The target was an anti-sigma factor antagonist from an Acidobacteriota bacterium, or possibly one domain of it. The site was a mostly helical surface, with hydrophobic side chains lying among small polar and charged ones. The binder was a helical miniprotein of 94 residues.

Target sequence: MLEIKKEQVEPDIVVLHLSGRIGMGRTAEDLESAIQDLIQQNVSKVIVDLADVQRVDSTGFGTLVTSSQKLKRLSGEMRVVGAHGVVEEIAHSSQIPRIVPFHATLADAVAAFHSA

Starting binder: SIKKLQKKIKKILRKYLEKVKNEPRLKEIIEEVLKLSPKEIDEFYKALVAGQVEALYLAVKAEEEGNEEKYKEMMKIAKTLAKFLKEYEEELAQ

Structure prediction before any mutation:
Amino acid sequence: MLEIKKEQVEPDIVVLHLSGRIGMGRTAEDLESAIQDLIQQNVSKVIVDLADVQRVDSTGFGTLVTSSQKLKRLSGEMRVVGAHGVVEEIAHSSQIPRIVPFHATLADAVAAFHSA
Amino acid sequence: SIKKLQKKIKKILRKYLEKVKNEPRLKEIIEEVLKLSPKEIDEFYKALVAGQVEALYLAVKAEEEGNEEKYKEMMKIAKTLAKFLKEYEEELAQ
Repeated sequence: MLEIKKEQVEPDIVVLHLSGRIGMGRTAEDLESAIQDLIQQNVSKVIVDLADVQRVDSTGFGTLVTSSQKLKRLSGEMRVVGAHGVVEEIAHSSQIPRIVPFHATLADAVAAFHSA
Repeated sequence: SIKKLQKKIKKILRKYLEKVKNEPRLKEIIEEVLKLSPKEIDEFYKALVAGQVEALYLAVKAEEEGNEEKYKEMMKIAKTLAKFLKEYEEELAQ
């Protein structure tokens, strides 16, 4: 249902490549757990890659928002890349980018961490 | 039915209008939900998600300001909307 592949792109920046769906059941919980593991490893700059994610329901969007909050508490940040289709449409209509910055590409998100 | 669920949701959201009178964006989102006709199924969903996101945003800001009472109020609204959205998604899947 949801696969999470971790990729460290810089010593302090990790990308979570998601594939499938983020929503009810274990999928939102799996994403939360992946972020908690990074926090325990002292990683607080996280990019969530949605390029292979076809659906994010309301639980999934809530998880992105609350996980972004957790990272900000640690002087870090969550950034999102690869949102498309209905996921992108709902995210923008729901004003999620006000809370969780969205970028078109992984390179853009990494550059944004360098400029912050 | 989805129509009955919409009516239940609107009834509860009307109670929140007074509590969010000083939060213009969240108030505006709730008012938009209350104006939607029962046939506007997708618009209702998107507005509920917007409300959930705004309540979470306000909770984040309240926490940053050290305003624990506002944090608790906004989180309560966010959790209520999350529950309604779960119910709404279940109705859409039928």

The binder's third helix lay across the site, from the target's Ser58 and Glu89 to its Gln69 and Arg73. Its fourth helix met the target's Asp57 and Ser58, and its second reached the target's Arg98.

Every structure and every effect on binding here was computed, and none was measured. Each trial made one substitution in the baseline, meaning the best design up to that point.

Trial 1 was K86P, in the binder's fourth helix, where lysine only grazed the target's Ser58. With this substitution, the complex was predicted to be less stable. The variant had no reliable pose, so its contacts could not be read. Proline lacks a backbone NH and tends to distort helices, which may have unsettled the neighboring binder residues. The lysine's charge was also gone.

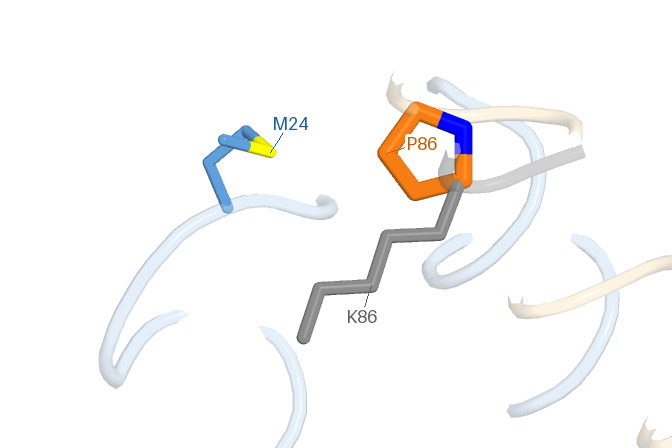
K86P near the target's Met24, with the old side chain in gray, the new one in orange and target residues in blue. The close-ups each come from a single predicted structure, whose polar contacts are dashed; the discussion ignores those that don't recur across predictions.

Trial 2 was E54R, in the third helix, where glutamate formed a salt bridge with the target's Arg98. Carrying E54R, the binder was predicted to bind far worse than the baseline, and it could not be placed with confidence. The likely cause was that an attractive charge pair had become a repulsive one.

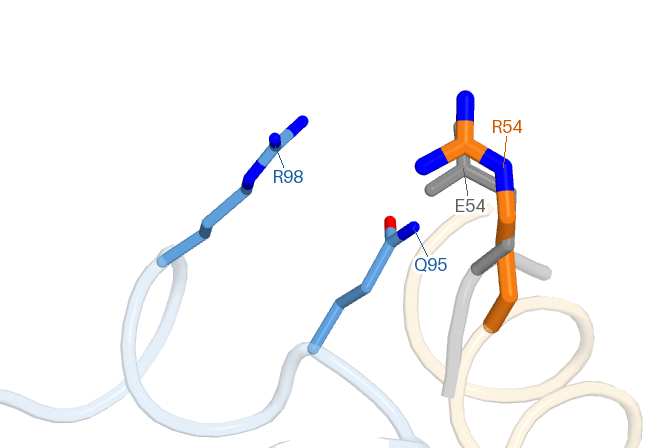
E54R with the target's Gln95 and Arg98.

Trial 3 was R25Y, in the second helix, where arginine lay against the target's Arg98 despite their shared positive charge. The variant was expected to associate less readily than the baseline. Tyrosine still rested on Arg98 and removed the like-charge pairing, so the contacts did not explain the loss. A rigid ring may simply have been an awkward fit.

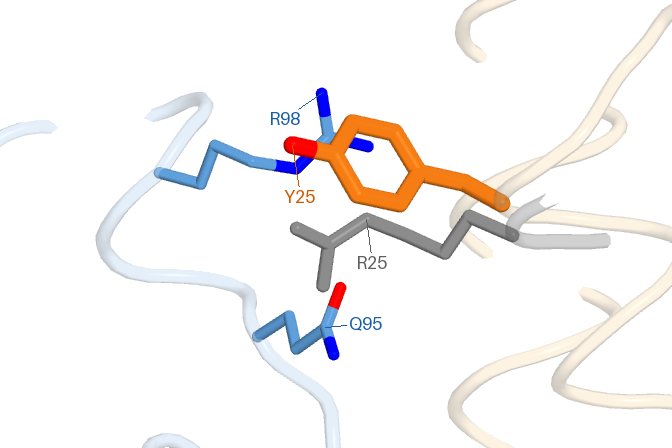
R25Y with the target's Gln95 and Arg98.

Trial 4 was V49I, in the third helix, where valine just brushed the target's Ser58, Phe61, Ile90 and Ser94. The V49I variant probably bound better, according to the prediction, and became the baseline. Isoleucine packed against Phe61 and Ser94, although the binder's Tyr45 lost its hydrogen bond to the backbone of the target's Ser58. One extra carbon seems to have filled spare room while keeping the branched, hydrophobic character of valine.

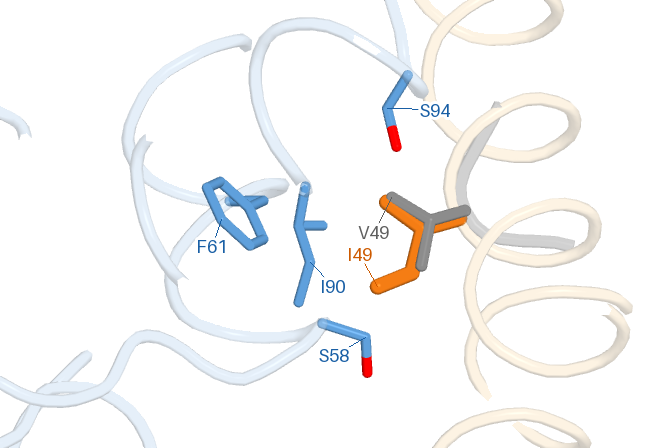
V49I with the target's Ser58, Phe61, Ile90 and Ser94.

Trial 5 was Q52Y, one helical turn along, where glutamine made only glancing contact with the target's Ser58. Judged against the baseline, the variant's modelled hold was firmer, and Q52Y was carried forward. Tyrosine settled on the target's Gly62. Glycine has no side chain and leaves an open patch on a helix, which a flat ring is well suited to cover.

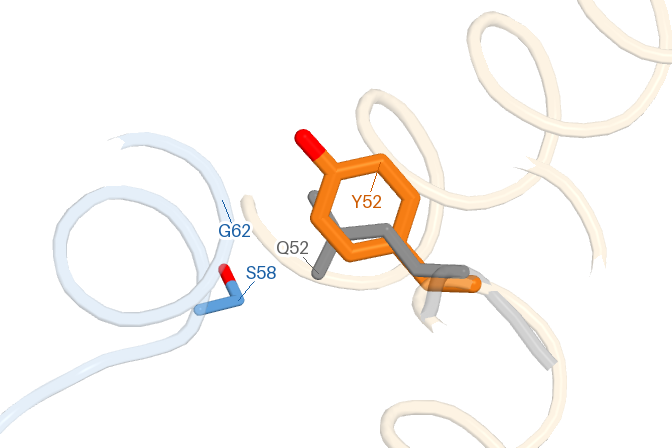
Q52Y with the target's Ser58 and Gly62.

Trial 6 was E54W, again replacing the glutamate paired with the target's Arg98. When it went into the binder, predicted affinity fell. Tryptophan hydrogen-bonded to the backbone of the target's Ser94 and packed against Gln95, Arg98 and Ile99.

Other contacts shifted too. The binder's Tyr52 gained contact with the target's Ser58, and its Val53 replaced its Ile49 against the target's Phe61. The binder's Arg25 lost both its proximity to Arg98 and a hydrogen bond it had by then made to the target's Gln95. Apparently the broad new contact could not repay the lost salt bridge and the rearrangement.

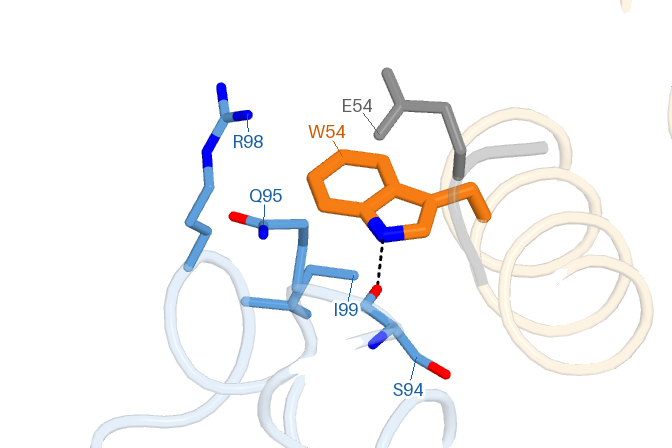
E54W with the target's Ser94, Gln95, Arg98 and Ile99.

Trial 7 was V53A, in the middle of the third helix, where valine sat against the target's Ile96. With alanine there, the computed complex was less stable. The small side chain scarcely reached the target's Val65, Ile96 and Ile99, probably leaving this hydrophobic patch underfilled.

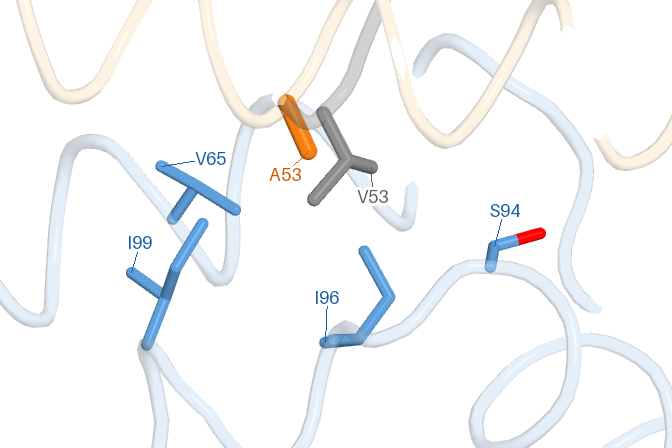
V53A with the target's Val65, Ser94, Ile96 and Ile99.

Trial 8 was E54S, another replacement for the salt-bridge partner of the target's Arg98. Carrying it, the binder was predicted to bind far worse than the baseline. Serine made no lasting contact with the target. Since it added neither bulk nor positive charge, the result suggested that the salt bridge itself mattered. Tryptophan's milder loss may have reflected partial compensation through packing.

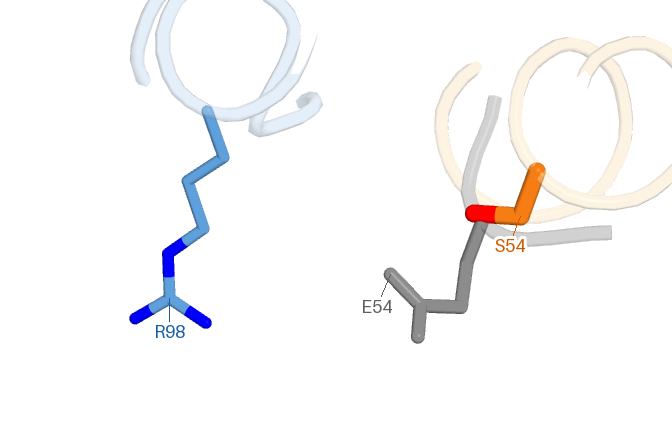
E54S with the target's Arg98.

Trial 9 was I49W, replacing an isoleucine that in this baseline rested on the target's Phe61 and Ile90. The variant was expected to associate far less readily. Tryptophan kept both contacts and also reached the target's Asp57 and Ser58.

The binder's Tyr52 left the target's Gly62 for Ser58, where it packed and hydrogen-bonded to the backbone. The binder's Lys46 came off the target's Ile90, and its Val53 replaced its Ala50 against the target's Ser94. I read this as an oversized ring pushing the third helix out of its seat.

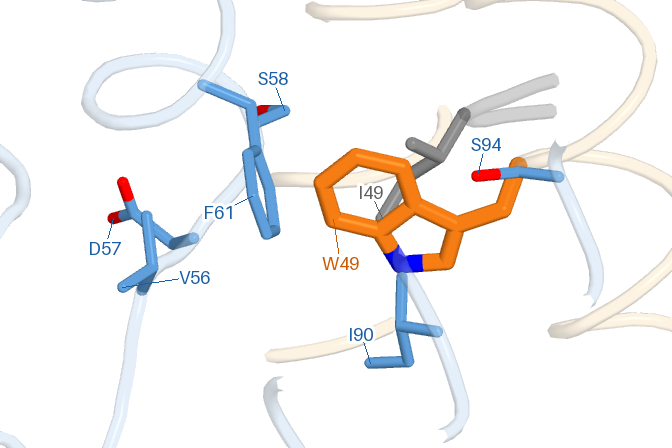
I49W with the target's Val56, Asp57, Ser58, Phe61, Ile90 and Ser94.

Trial 10 was K7E, in the first helix, where lysine had no persistent contact with the target. The K7E variant probably bound about equally, going by the prediction, and was not kept. Glutamate made no steady contact either, so the charge reversal was presumably too remote to matter.

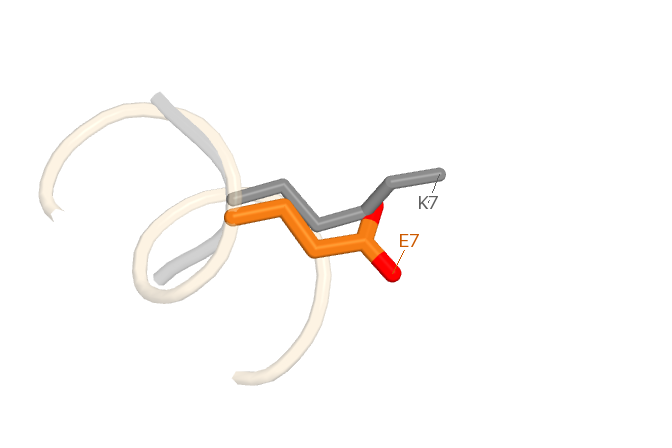
K7E, with no target residue near enough to be drawn.

Trial 11 was K86R, at a lysine that now skimmed the target's Gly23, Asp57, Ser58 and Thr59. Judged against the baseline, the modelled hold was neither firmer nor looser, and lysine stayed. Arginine touched only Thr59, and lightly. Keeping a long, positive side chain may have been enough here.

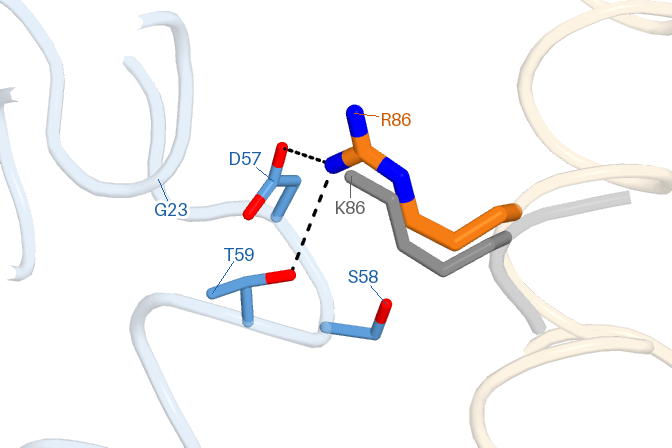
K86R with the target's Gly23, Asp57, Ser58 and Thr59.

Trial 12 was L85K, in the fourth helix, where leucine packed against the target's Ser58. With lysine in its place, predicted affinity fell sharply, and no dependable pose emerged. A charged group may have been costly in a sheltered spot, or leucine may have helped hold the binder's own helices together.

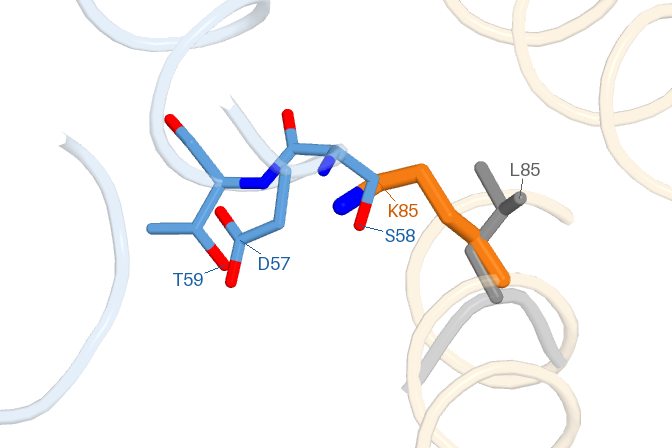
L85K, with the variant laid onto the earlier design's pose, beside the target's Asp57, Ser58 and Thr59.

Trial 13 was R25S. The binder's arginine at this stage packed against and hydrogen-bonded to the target's Gln95, while remaining close to Arg98. With serine there, the complex was predicted to be far less stable. Serine had no consistent target contact, though the binder's Tyr52 picked up packing on the target's Ser58. Removing the repulsion was evidently not enough, probably because serine was too short to reach the target.

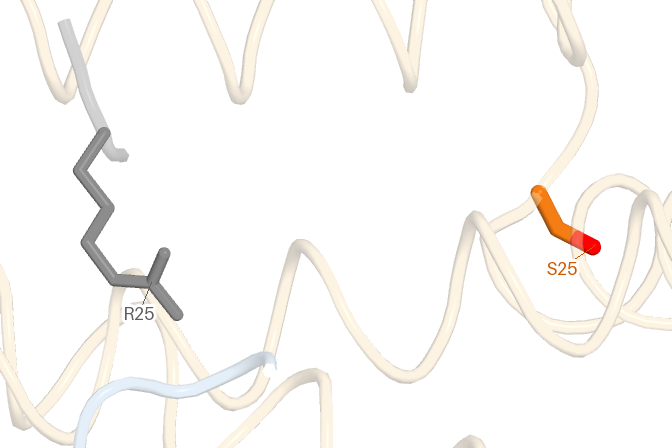
R25S, with the old binder laid onto the new pose and no target residue near enough to be drawn.

Trial 14 was K86M, at the lysine lightly touching the target's Gly23, Asp57, Ser58 and Thr59. Carrying K86M, the binder was expected to bind far worse than the baseline. Methionine made no steady contact, but losing such faint contacts hardly explained so large a drop. Arginine had been tolerated and both uncharged replacements had not, which pointed to charge. It may have offset the repulsion between the target's Asp57 and the binder's nearby Glu89.

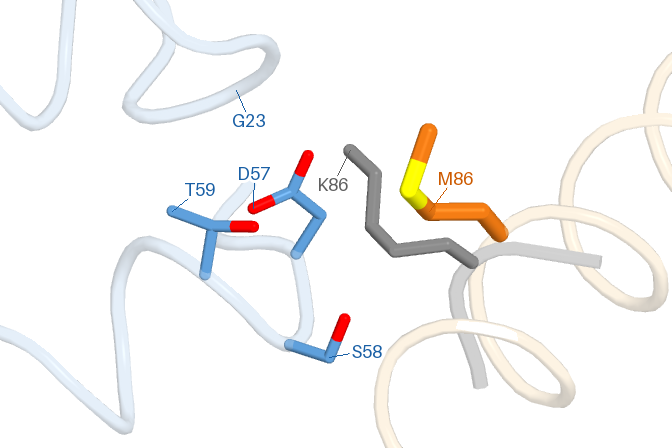
K86M with the target's Gly23, Asp57, Ser58 and Thr59.

Trial 15 was I49Y, at the isoleucine lying against the target's Phe61 and Ile90. In the model, this variant associated far less readily than the baseline. Tyrosine packed against the target's Ser58, Phe61 and Ile90 and hydrogen-bonded to the backbone of Asp57 and Ser58.

The surrounding changes closely repeated those seen with tryptophan. The binder's Lys46, Ala50 and Tyr52 lost their packing on the target's Ile90, Ser94 and Gly62, respectively. Tyr52 instead bonded to the Ser58 backbone, and the binder's Val53 met Ser94. New hydrogen bonds apparently could not rescue a ring too large for the space.

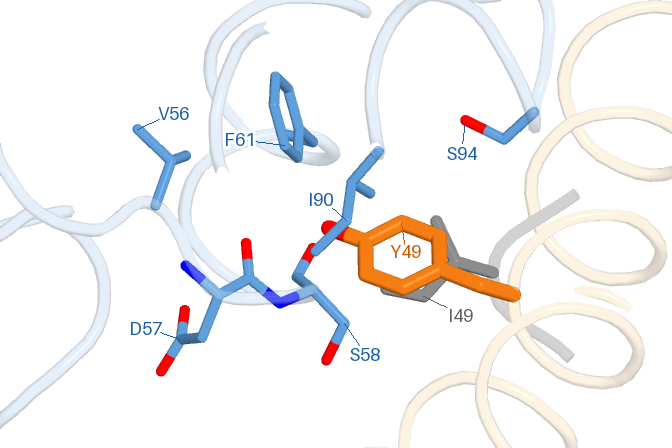
I49Y with the target's Val56, Asp57, Ser58, Phe61, Ile90 and Ser94.

Trial 16 was R25I, at the arginine that bonded to the target's Gln95 and sat near its Arg98. The R25I variant probably bound better, as computed, and became the baseline. Isoleucine gave up Gln95 and packed against Arg98, while the binder's Val53 gained contact with the target's Phe61.

Serine and tyrosine had also removed the positive charge, so that alone could not account for the gain. Isoleucine plausibly offered the reach that serine lacked, in a more compact shape than tyrosine.

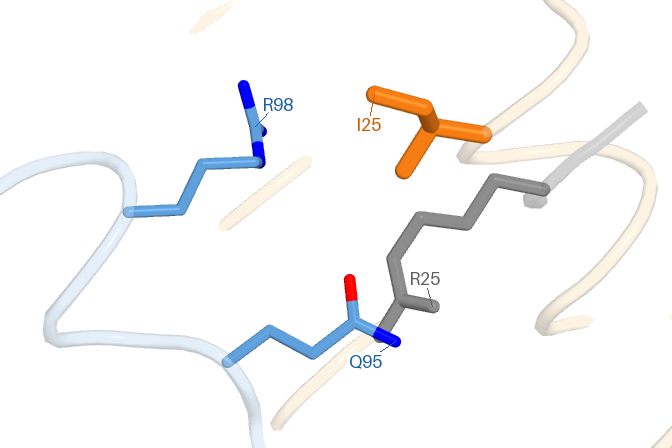
R25I with the target's Gln95 and Arg98.

Trial 17 was V60S, toward the end of the third helix, where valine leaned on the target's Gln69. Judged against the baseline, the predicted hold was firmer, and V60S was kept. Serine retained the Gln69 contact and hydrogen-bonded to the target's Arg73 through both its side chain and its backbone. At this polar edge, a small hydroxyl-bearing residue probably let the arginine approach and gave it a partner.

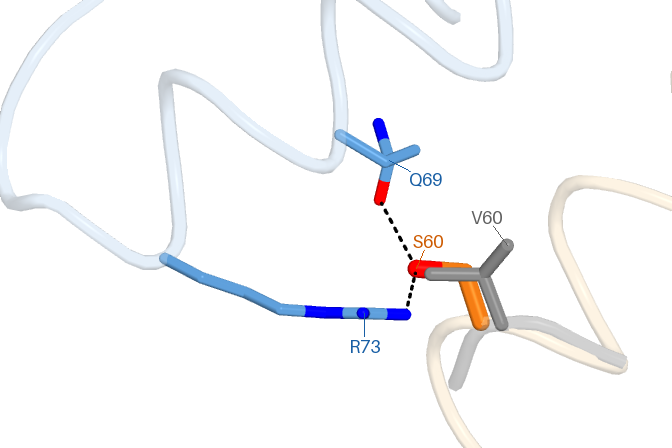
V60S with the target's Gln69 and Arg73.

Trial 18 was I49A, where the isoleucine now packed against the target's Phe61 and Ser94. When alanine went in, predicted affinity fell steeply, and the pose became uncertain. The likely reason was an empty space beside Phe61, making this position sensitive to too little bulk as well as too much.

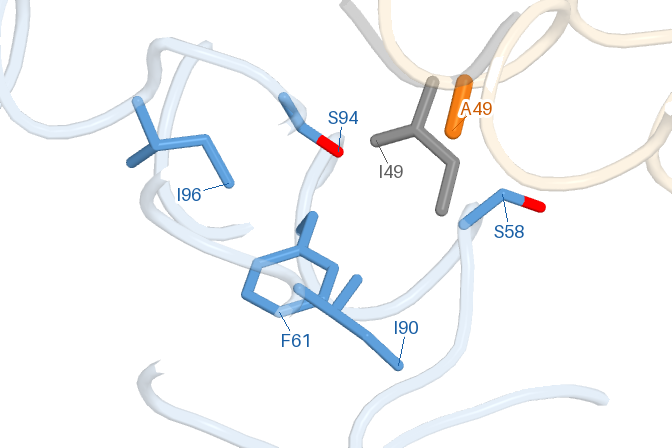
I49A with the target's Ser58, Phe61, Ile90, Ser94 and Ile96.

The best design overall was the one from trial 17, carrying R25I+V49I+Q52Y+V60S. It was predicted to bind far better than the starting design, with a confidently modelled interface.

Final binder: SIKKLQKKIKKILRKYLEKVKNEPILKEIIEEVLKLSPKEIDEFYKALIAGYVEALYLASKAEEEGNEEKYKEMMKIAKTLAKFLKEYEEELAQ

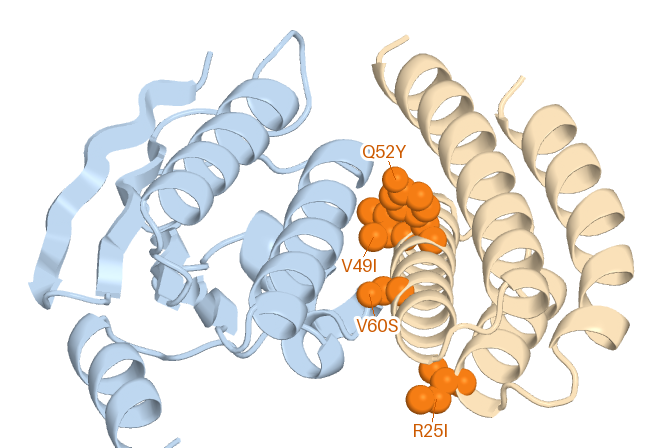
The whole final complex, with the target in pale blue, the binder in pale orange and the side chains that differ from the start as orange spheres.

For this target, the predictions favored a third helix with closely fitted hydrophobic side chains at its center. Binder position 49 did best with isoleucine against the target's Phe61 and Ser94, and poorly with alanine or large rings. Position 53 preferred valine to alanine over the target's Phe61, Val65, Ile96 and Ile99, and position 52 benefited from tyrosine over the target's Gly62.

Around that center, the predictions favored glutamate at binder position 54 to pair with the target's Arg98, isoleucine at 25 to pack against the same arginine, and serine at 60 to bond with the target's Arg73. In the fourth helix they favored leucine at 85 against the target's Ser58, and lysine or arginine at 86. The binder's Lys46 and Glu63 also formed salt bridges, with the target's Glu89 and Arg73 respectively, but were never varied.

The changes to avoid, by these predictions, were losing the acid at 54, shrinking 25 to serine or giving it a tyrosine ring, putting lysine at 85, and removing the positive charge at 86. Extra contacts from a bulky side chain were a poor guide when they came at the cost of the neighbors' packing or a salt bridge.